The target is an EthD domain-containing protein from the Terrabacteria group.

Target sequence: MGKISLIPPLNPCKEGFHMLTILVTTKKKNVADGNKLWDKHRAYMEASHKEFLITYSLSQGQELKNPFDPNSAPTGNTMFVLNECYKTSSDILKHWNKTAAEWSDFNALIAWMQRPDTKVVTLHDGLIRNSLFQESHVSIC

Starting minibinder sequence: SPKEEKIKDLKEEIEETISNLEKYMAKEVKRSANMTEEQHIKVKSLVVNIFLYVLKQAIIEAKERGVDVTEYEKIYEELKNS

Predicted starting complex, target first:
């Protein structure tokens, strides 16, 4: 019996919480600049959102020609997926207001998202309907 | 009460967002190198729209909780149309 089976890791992004999701698809020539901007975004978020940001992740991968076939050829586009979990819808509004007002590279990130060959889809307020690992059970043996 | 505390927080958020939007609109934002004038104007407009989105959603939430938002709605429309 391992410690992990007795004390599973908790997922702090609970059912009923709210997710901001931003999907960006762009051409290879834009990727290096995007990586630099998203790295700066992470640093800003870590410094400025401690009191209300629950989780943060940015993932990156290739867009595939057939979304139902993971072995299909790449399109030549790169996808970025940002997920930010908050307790409430109001915390998402606080995030936007704070970031747009304070982050010195915010205009640069918006401009990057507006580059030619770039498509952006935003889920501004995703209700977390399902989330695993929600409760901690400490077994005393 | 938790409801009264939430309403207070929403009002503060609305007023802070108005202030931030007014400051941003008054600010002379430098055009980035390699950005056309048209791109610069568009980027500034999109950032203004982000503030307007925040303001609109906060007003809606406050109204749903029984706050008289009449003055905030007037300010929103003035800023939206400026």
């Amino acid at each position: 019996m391992g410690k992990i089976s007795l004390i599973p890791p908790l997922n702090p992004c609970k059912e009923g919480f709210h997710m901001l999701t931003i999907l960006v698809t762009t051409k290879k020539k834009n990727v290096a600049d995007g990586n630099k901007l998203w790295d700066k975004h992470r640093a800003y978020m870590e410094a400025s959102h401690k009191e209300f940001l629950i989780t943060y992740s940015l993932s990156q991968g290739q867009e595939l020609k057939n979304p139902f076939d993971p072995n299909s050829a790449p399109t030549g586009n790169t996808m970025f997926v940002l997920n930010e979990c908050y307790k409430t819808s109001s915390d998402i509004l606080k995030h936007w207001n704070k970031t747009a007002a304070e982050w010195s590279d915010f205009n640069a990130l918006i401009a990057w998202m507006q580059r030619p060959d770039t498509k952006v889809v935003t889920l501004h307020d995703g209700l977390i309907r399902n989330s695993l690992f929600q409760e901690s059970h400490v077994s005393i043996c | 009460s938790p409801k009264e505390e939430k309403i207070k927080d929403l009002k503060e958020e609305i007023e802070e967002t108005i202030s931030n939007l007014e400051k941003y609109m008054a600010k002379e934002v430098k055009r980035s190198a390699n950005m056309t004038e048209e791109q610069h104007i568009k980027v500034k407009s999109l950032v203004v729209n982000i503030f307007l989105y925040v303001l609109k959603q906060a007003i809606i939430e406050a109204k749903e909780r029984g706050v008289d938002v009449t003055e905030y709605e007037k300010i929103y429309e003035e800023l939206k149309n400026s």

Every structure and every effect on binding described here is computed, not measured in an experiment.

## Position 13

Does the E13I variant gain or lose affinity compared with the starting design? It gains a great deal of predicted affinity. On the binder's first helix, E13 hydrogen-bonds to the backbone of target K94, whereas isoleucine rests against target S90. Binder T17 loses its packing and E61 its hydrogen bond, but replacing a charge with a nonpolar side chain apparently outweighs that. This variant becomes the working design.

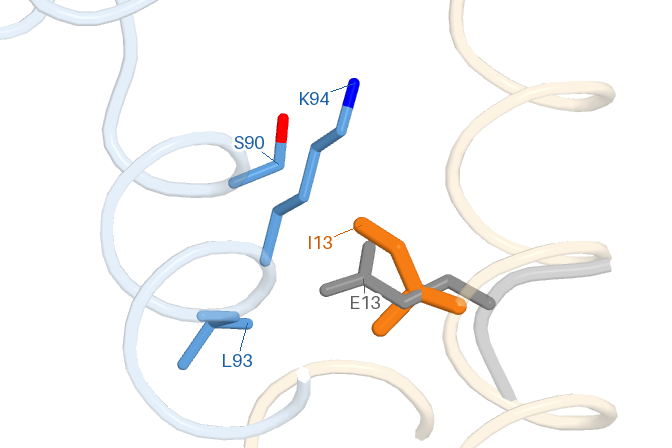
E13I, with the old side chain in gray, the new one in orange, and target S90, L93 and K94 in blue. Throughout, dashed lines are the polar contacts of just the one model drawn; only those that persist from model to model count as bonds in the text.

## Positions 51 and 53

Would F51L/Y53E strengthen the binder's grip? No, the modelled grip is far weaker, and the working design stands. On the second helix, F51 covers target A100 and A101, while leucine reaches only A100. Y53 lies against target L93, but glutamate finds no stable partner. Lost aromatic surface is a likely cause, though either change could be responsible.

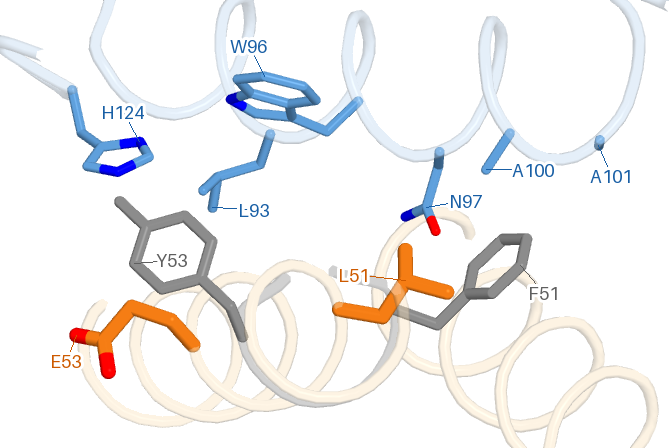
F51L/Y53E beside target L93, W96, A100, A101 and H124.

## Positions 16 and 61

What verdict would you give E16S/E61M? Favourable: predicted binding goes up, and both changes are kept. Each glutamate only grazes the target. Serine on the first helix now hydrogen-bonds to target N97, where binder T17 regains its packing, and methionine on the second settles against target S89 and S90. Both replace a loosely engaged charge with a definite contact, so both may contribute.

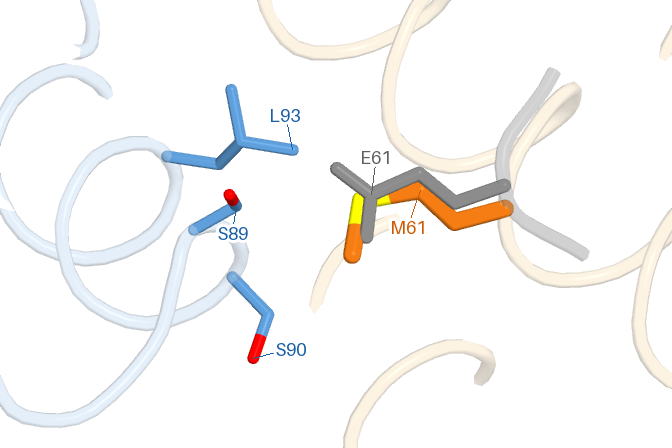
E61M beside target S89, S90 and L93.

## Position 29

Is V29S a gain, a loss or a wash? It is a predicted wash, so valine stays. This binder loop residue only brushes target N107, and serine makes no lasting contact, which suggests there is little here to lose.

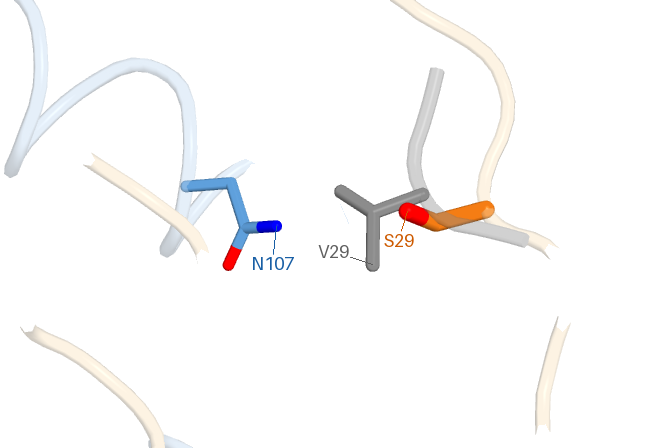
V29S near target N107.

## Smaller side chains at 51 and 53

Does F51V/Y53S make the binder bind better? No, it is predicted to bind far worse and is set aside. Valine scarcely reaches target N97 and A100, where phenylalanine covers A100 and A101, and serine lets go of target L93. Binder I50 also comes away from target F106. Short side chains probably cannot fill the space these rings occupy.

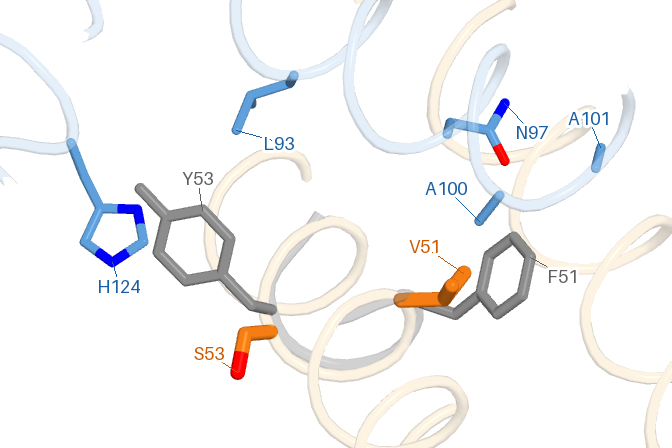
F51V/Y53S beside target L93, N97, A100, A101 and H124.

## Positions 35 and 51

Does M35Y/F51Y gain or lose affinity against the working design? Neither: computed affinity is conserved, and the changes are not kept. In the binder's loop, M35 skims target A111, while tyrosine packs there and hydrogen-bonds to the backbone of target N107 and A108. Binder Y51 still rests on target A100 and bonds to the backbone of A100 and A101. The new bonds may only repay the cost of taking polar groups out of water.

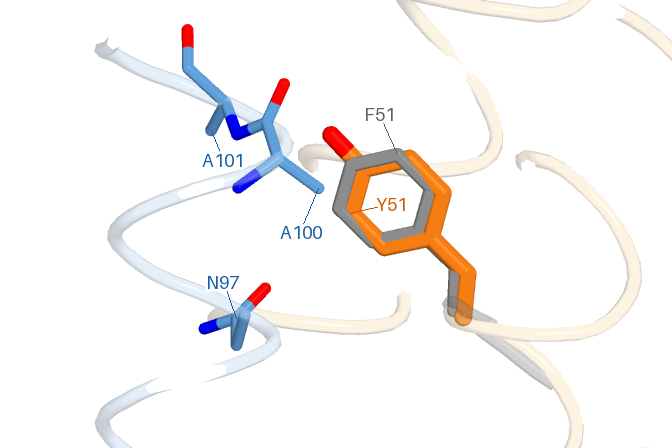
F51Y beside target N97, A100 and A101.

## Positions 17, 34 and 47

Would T17G/N34W/V47T tighten the grip? No, it weakens the predicted grip and is dropped. Glycine gives up the hydrogen bond and packing of T17 with target N97, and may loosen the first helix. Threonine at 47 keeps valine's contact with target F106 but brings a hydroxyl to a nonpolar spot. Tryptophan at the previously unengaged loop position 34 reaches target A108 and A111, apparently without making up the difference.

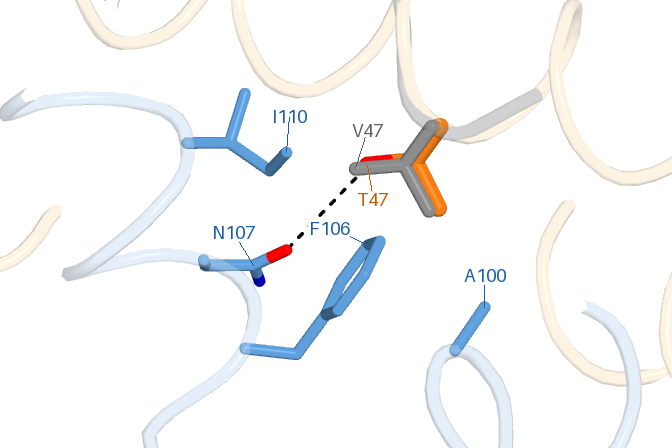
V47T among target A100, F106, N107 and I110.

## Positions 13, 43 and 50

How would you judge I13L/V43Q/I50M? Unfavourable: modelled binding goes down, and nothing is kept. Leucine trades target S90 for L93, K94 and N97, and methionine adds target A100 to the W96 and F106 that I50 touches. On the second helix, glutamine exchanges valine's packing against target N107, I110 and A111 for a bond to the N107 backbone. That lost nonpolar fit is a plausible cause, though it is not isolated.

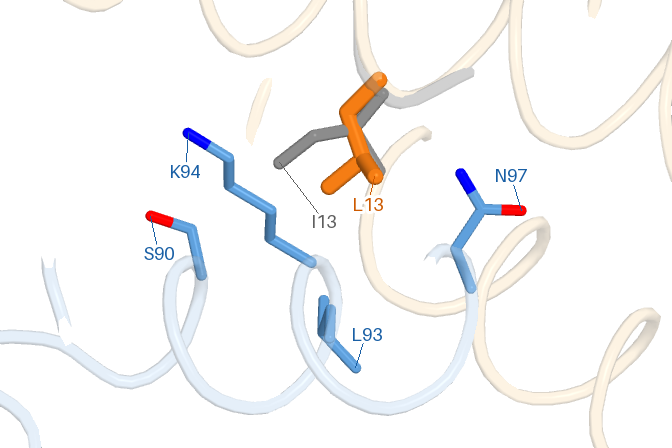
I13L beside target S90, L93, K94 and N97.

## Positions 24 and 61

Gain, loss or wash for Y24N/M61E? A large predicted loss, so the working design is unchanged. Asparagine on the first helix seems too short to keep tyrosine's hydrogen bond to target N107. Glutamate only skirts target S89 and S90, where methionine fits closely. Contacts fade at both ends of the interface, and either end could account for the result.

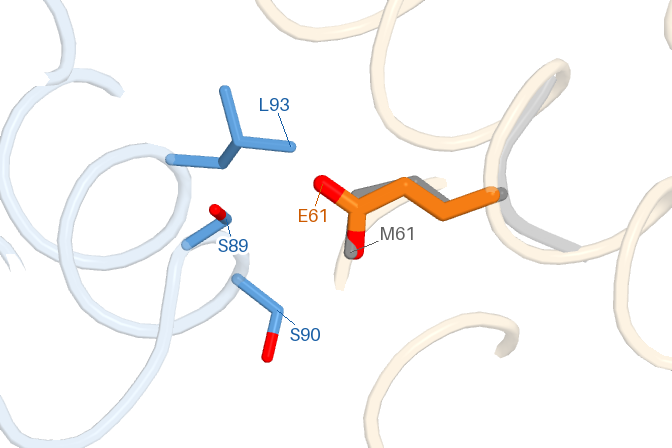
M61E beside target S89, S90 and L93.

## Positions 51 and 54

Does F51W/V54R improve binding? No, predicted binding is far worse, and the variant is discarded. In the working design, F51 covers target A100 and A101, and V54 sits against target L93 and W96. The variant cannot be placed reliably, so its contacts are unknown. A long, charged arginine would plausibly fit poorly in valine's nonpolar site, though the bulkier tryptophan may also contribute.

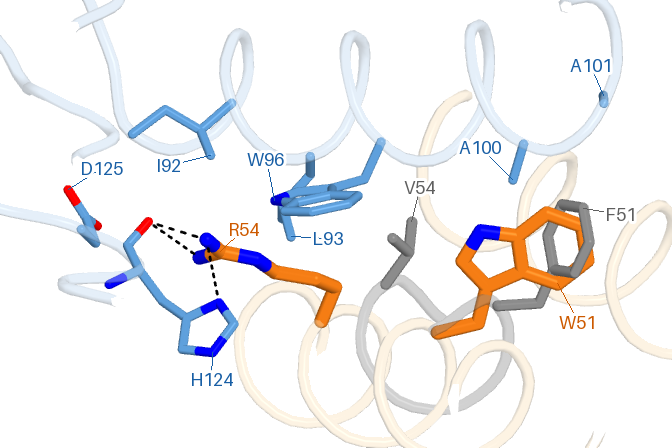
F51W/V54R with target L93, W96, A100, A101, H124 and D125.

## Positions 13, 42 and 57

Does affinity rise or fall with I13L/K42L/Q57G? Neither: it is expected to hold about level, and the working design stays. L13 again leaves target S90 for L93, K94 and N97. On the second helix, L42 presses against target Q114, which lysine only grazes, while glycine surrenders most of glutamine's contact with target L93. Gains and losses may cancel, or each change may matter little.

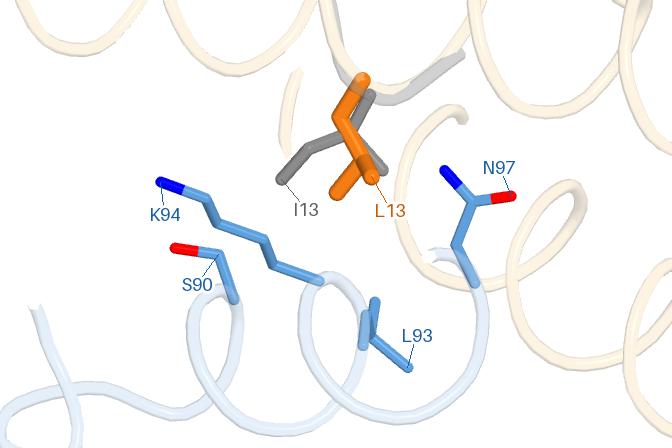
I13L with target S90, L93, K94 and N97.

## Positions 9, 46 and 57

Would D9E/L46A/Q57N give a firmer hold? Yes, it strengthens predicted binding, and all three changes carry forward. On the first helix, D9 has no stable contact, but the longer glutamate hydrogen-bonds to target S90, despite the like charge of target D91 nearby. N57 keeps glutamine's contact with target L93.

Alanine largely gives up leucine's packing against target I110 and Q114, while the backbone of binder K42 and V43 gains hydrogen bonds to Q114. The smaller side chain may let this stretch of the second helix sit closer.

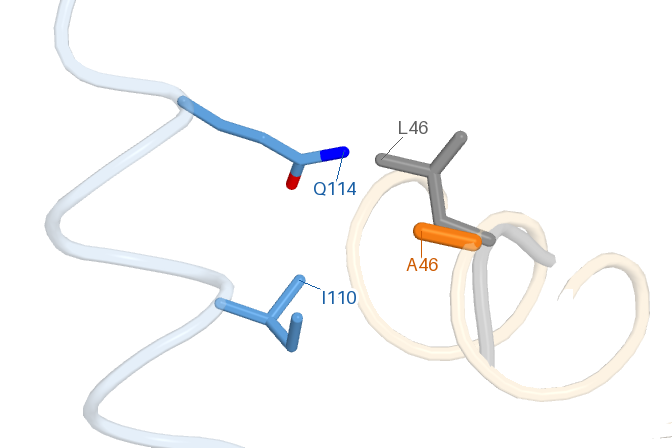
L46A beside target I110 and Q114.

## Positions 50 and 57

What is your verdict on I50V/N57S? Neutral: computed binding is flat, and neither change is adopted. Valine keeps isoleucine's contact with target W96 but loses F106, and serine lies against target L93 as asparagine does. Both positions seem to tolerate modest trimming.

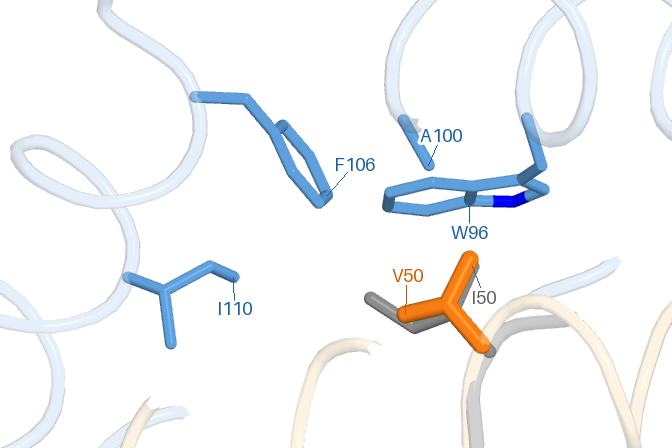
I50V among target W96, A100, F106 and I110.

## Positions 13 and 20

Would you call I13A/N20I a gain, a loss or a wash? It is a large modelled loss and is not kept. Alanine loses isoleucine's packing against target S90. Further along the first helix, N20 hydrogen-bonds to target N97 and touches A101, whereas isoleucine only leans on N97. The pair probably costs both nonpolar coverage and a polar partner for that target amide.

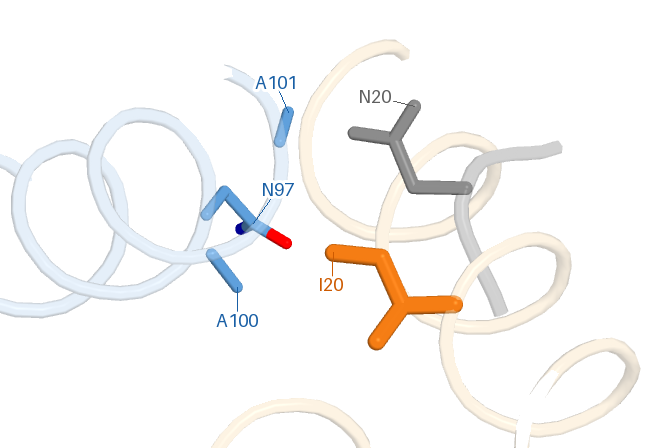
N20I beside target N97, A100 and A101.

## Positions 20 and 42

Does the binder do better with N20E/K42R? No, it is predicted to bind worse, so N20 and K42 remain. Glutamate keeps the contact with target A101 but loses the hydrogen bond to N97, perhaps because its side chain, unlike asparagine's, cannot donate one. Position 42 retains its backbone bond to target Q114, but arginine lacks lysine's packing there.

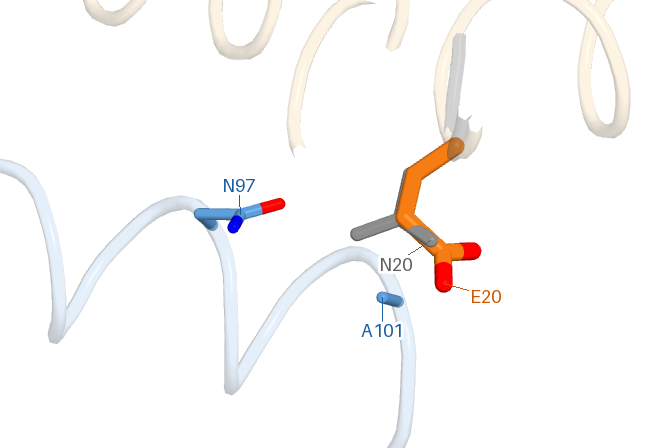
N20E beside target N97 and A101.

## Positions 9 and 13

Does E9A/I13Y gain or lose affinity? It loses a great deal of predicted affinity and is set aside. Alanine removes the E9 hydrogen bond to target S90. Tyrosine leaves S90 to lie along target L93, K94 and N97, bonding to the backbone of L93 and K94. Meanwhile binder K6 loses its bond to target S90, and binder S16 and T17 lose theirs to target N97. The large ring may make its own contacts at its neighbours' expense.

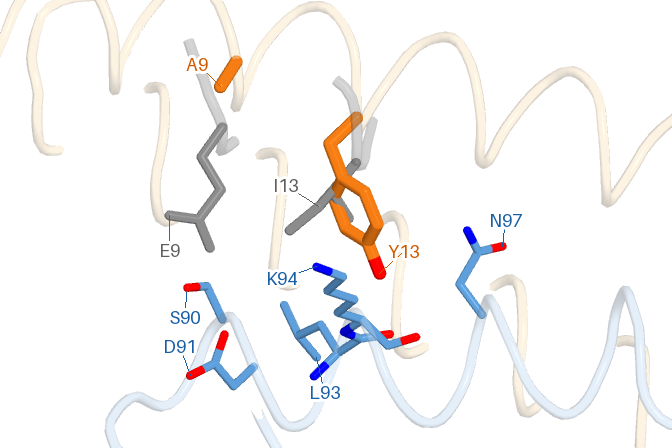
E9A/I13Y beside target S90, D91, L93, K94 and N97.

## Positions 43 and 58

Would V43D/A58Y strengthen the grip? No, the computed grip weakens sharply, and the working design stands. Valine nestles among target N107, I110 and A111, while aspartate keeps only A111. Further along the second helix, tyrosine packs against target L93 and N97, where alanine just brushes L93. Binder K6 and E9 also lose their bonds to target S90. A charge in valine's nonpolar site is a likely cost, and the added ring may displace the binder.

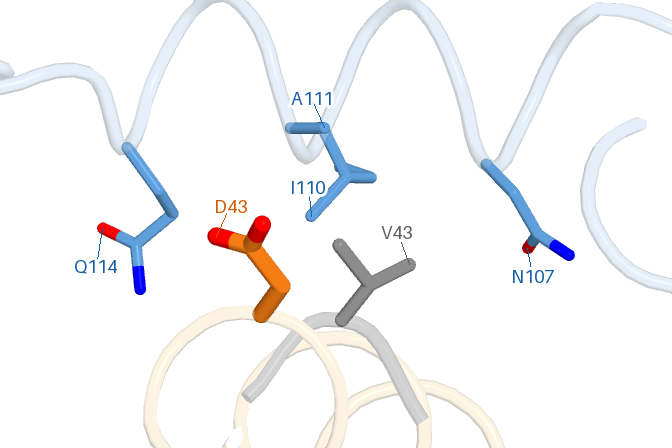
V43D among target N107, I110, A111 and Q114.

## Positions 28 and 32

What verdict does E28M/S32P deserve? Favourable: predicted binding goes up, and both changes join the working design. Their own contacts do not explain it. Neither old residue engages the target steadily, nor does the loop proline, and methionine on the first helix only grazes target N107. However, binder Y24 now bonds to and packs against N107, and binder M35 packs there too, so the pair may help position its neighbours.

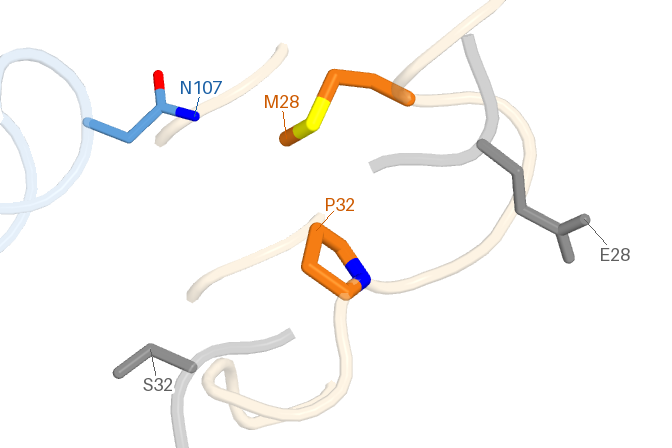
E28M/S32P near target N107, with the old binder laid onto the new pose.

## Tryptophan at 51, leucine at 53

Is F51W/Y53L a gain, a loss or a wash? A predicted loss, so F51 and Y53 stay. Tryptophan keeps phenylalanine's contacts with target A100 and A101 and adds a hydrogen bond to N97, although binder N20 comes off A101. Leucine loses tyrosine's hold on target L93, W96 and H124. That vacated patch may be the main cost, but crowding by tryptophan cannot be excluded.

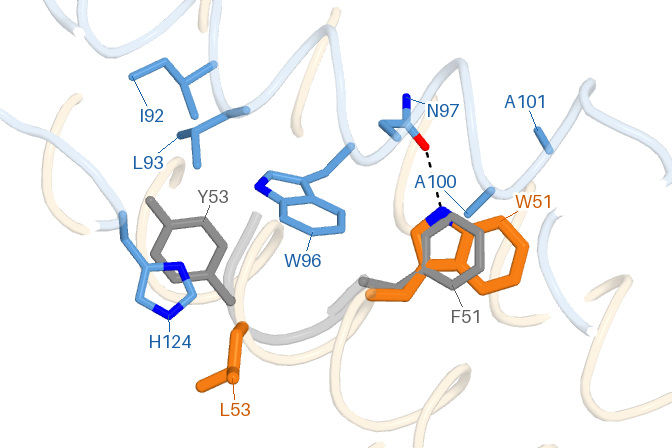
F51W/Y53L beside target L93, W96, N97, A100, A101 and H124.

## What this target wants

The best design overall carries D9E/E13I/E16S/E28M/S32P/L46A/Q57N/E61M. It is predicted to bind far better than the starting design, and its interface is modelled with confidence.

Final sequence: SPKEEKIKELKEIIESTISNLEKYMAKMVKRPANMTEEQHIKVKSAVVNIFLYVLKNAIIMAKERGVDVTEYEKIYEELKNS

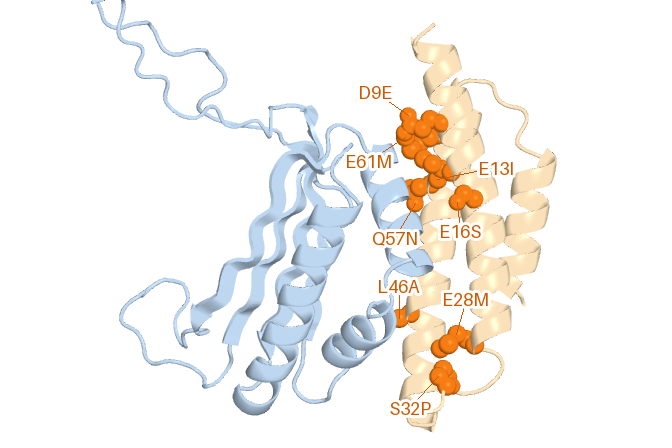
The final complex, with the target in pale blue, the binder in pale orange, and side chains that differ from the start as orange spheres.

The predictions favour a largely nonpolar face on the binder's second helix. V43 fits among target N107, I110 and A111, while binder V47, I50 and V54 together cover target F106, W96 and L93, and binder M61 meets target S89 and S90. Aromatic rings are favoured at 51, over target A100 and A101, and at 53, against target L93, W96 and H124, although no variant separates their contributions. Smaller residues appear acceptable at 46 and 57, and the backbone at 42 and 43 bonds to target Q114.

On the first helix, the predictions favour a medium-sized nonpolar residue at 13, where isoleucine gives the only gain traced to a single change. Around it they favour hydrogen-bonding side chains: binder K6 and E9 for target S90, the small neutral S16, T17 and N20 for target N97, and the long Y24 for target N107.

They disfavour variants that put a charge at 43 or 54, remove the rings at 51 and 53, place alanine or tyrosine at 13, or strip target N97 of its hydrogen-bond partners. Each of these warnings comes from changes made together, so none assigns a cost to one residue alone.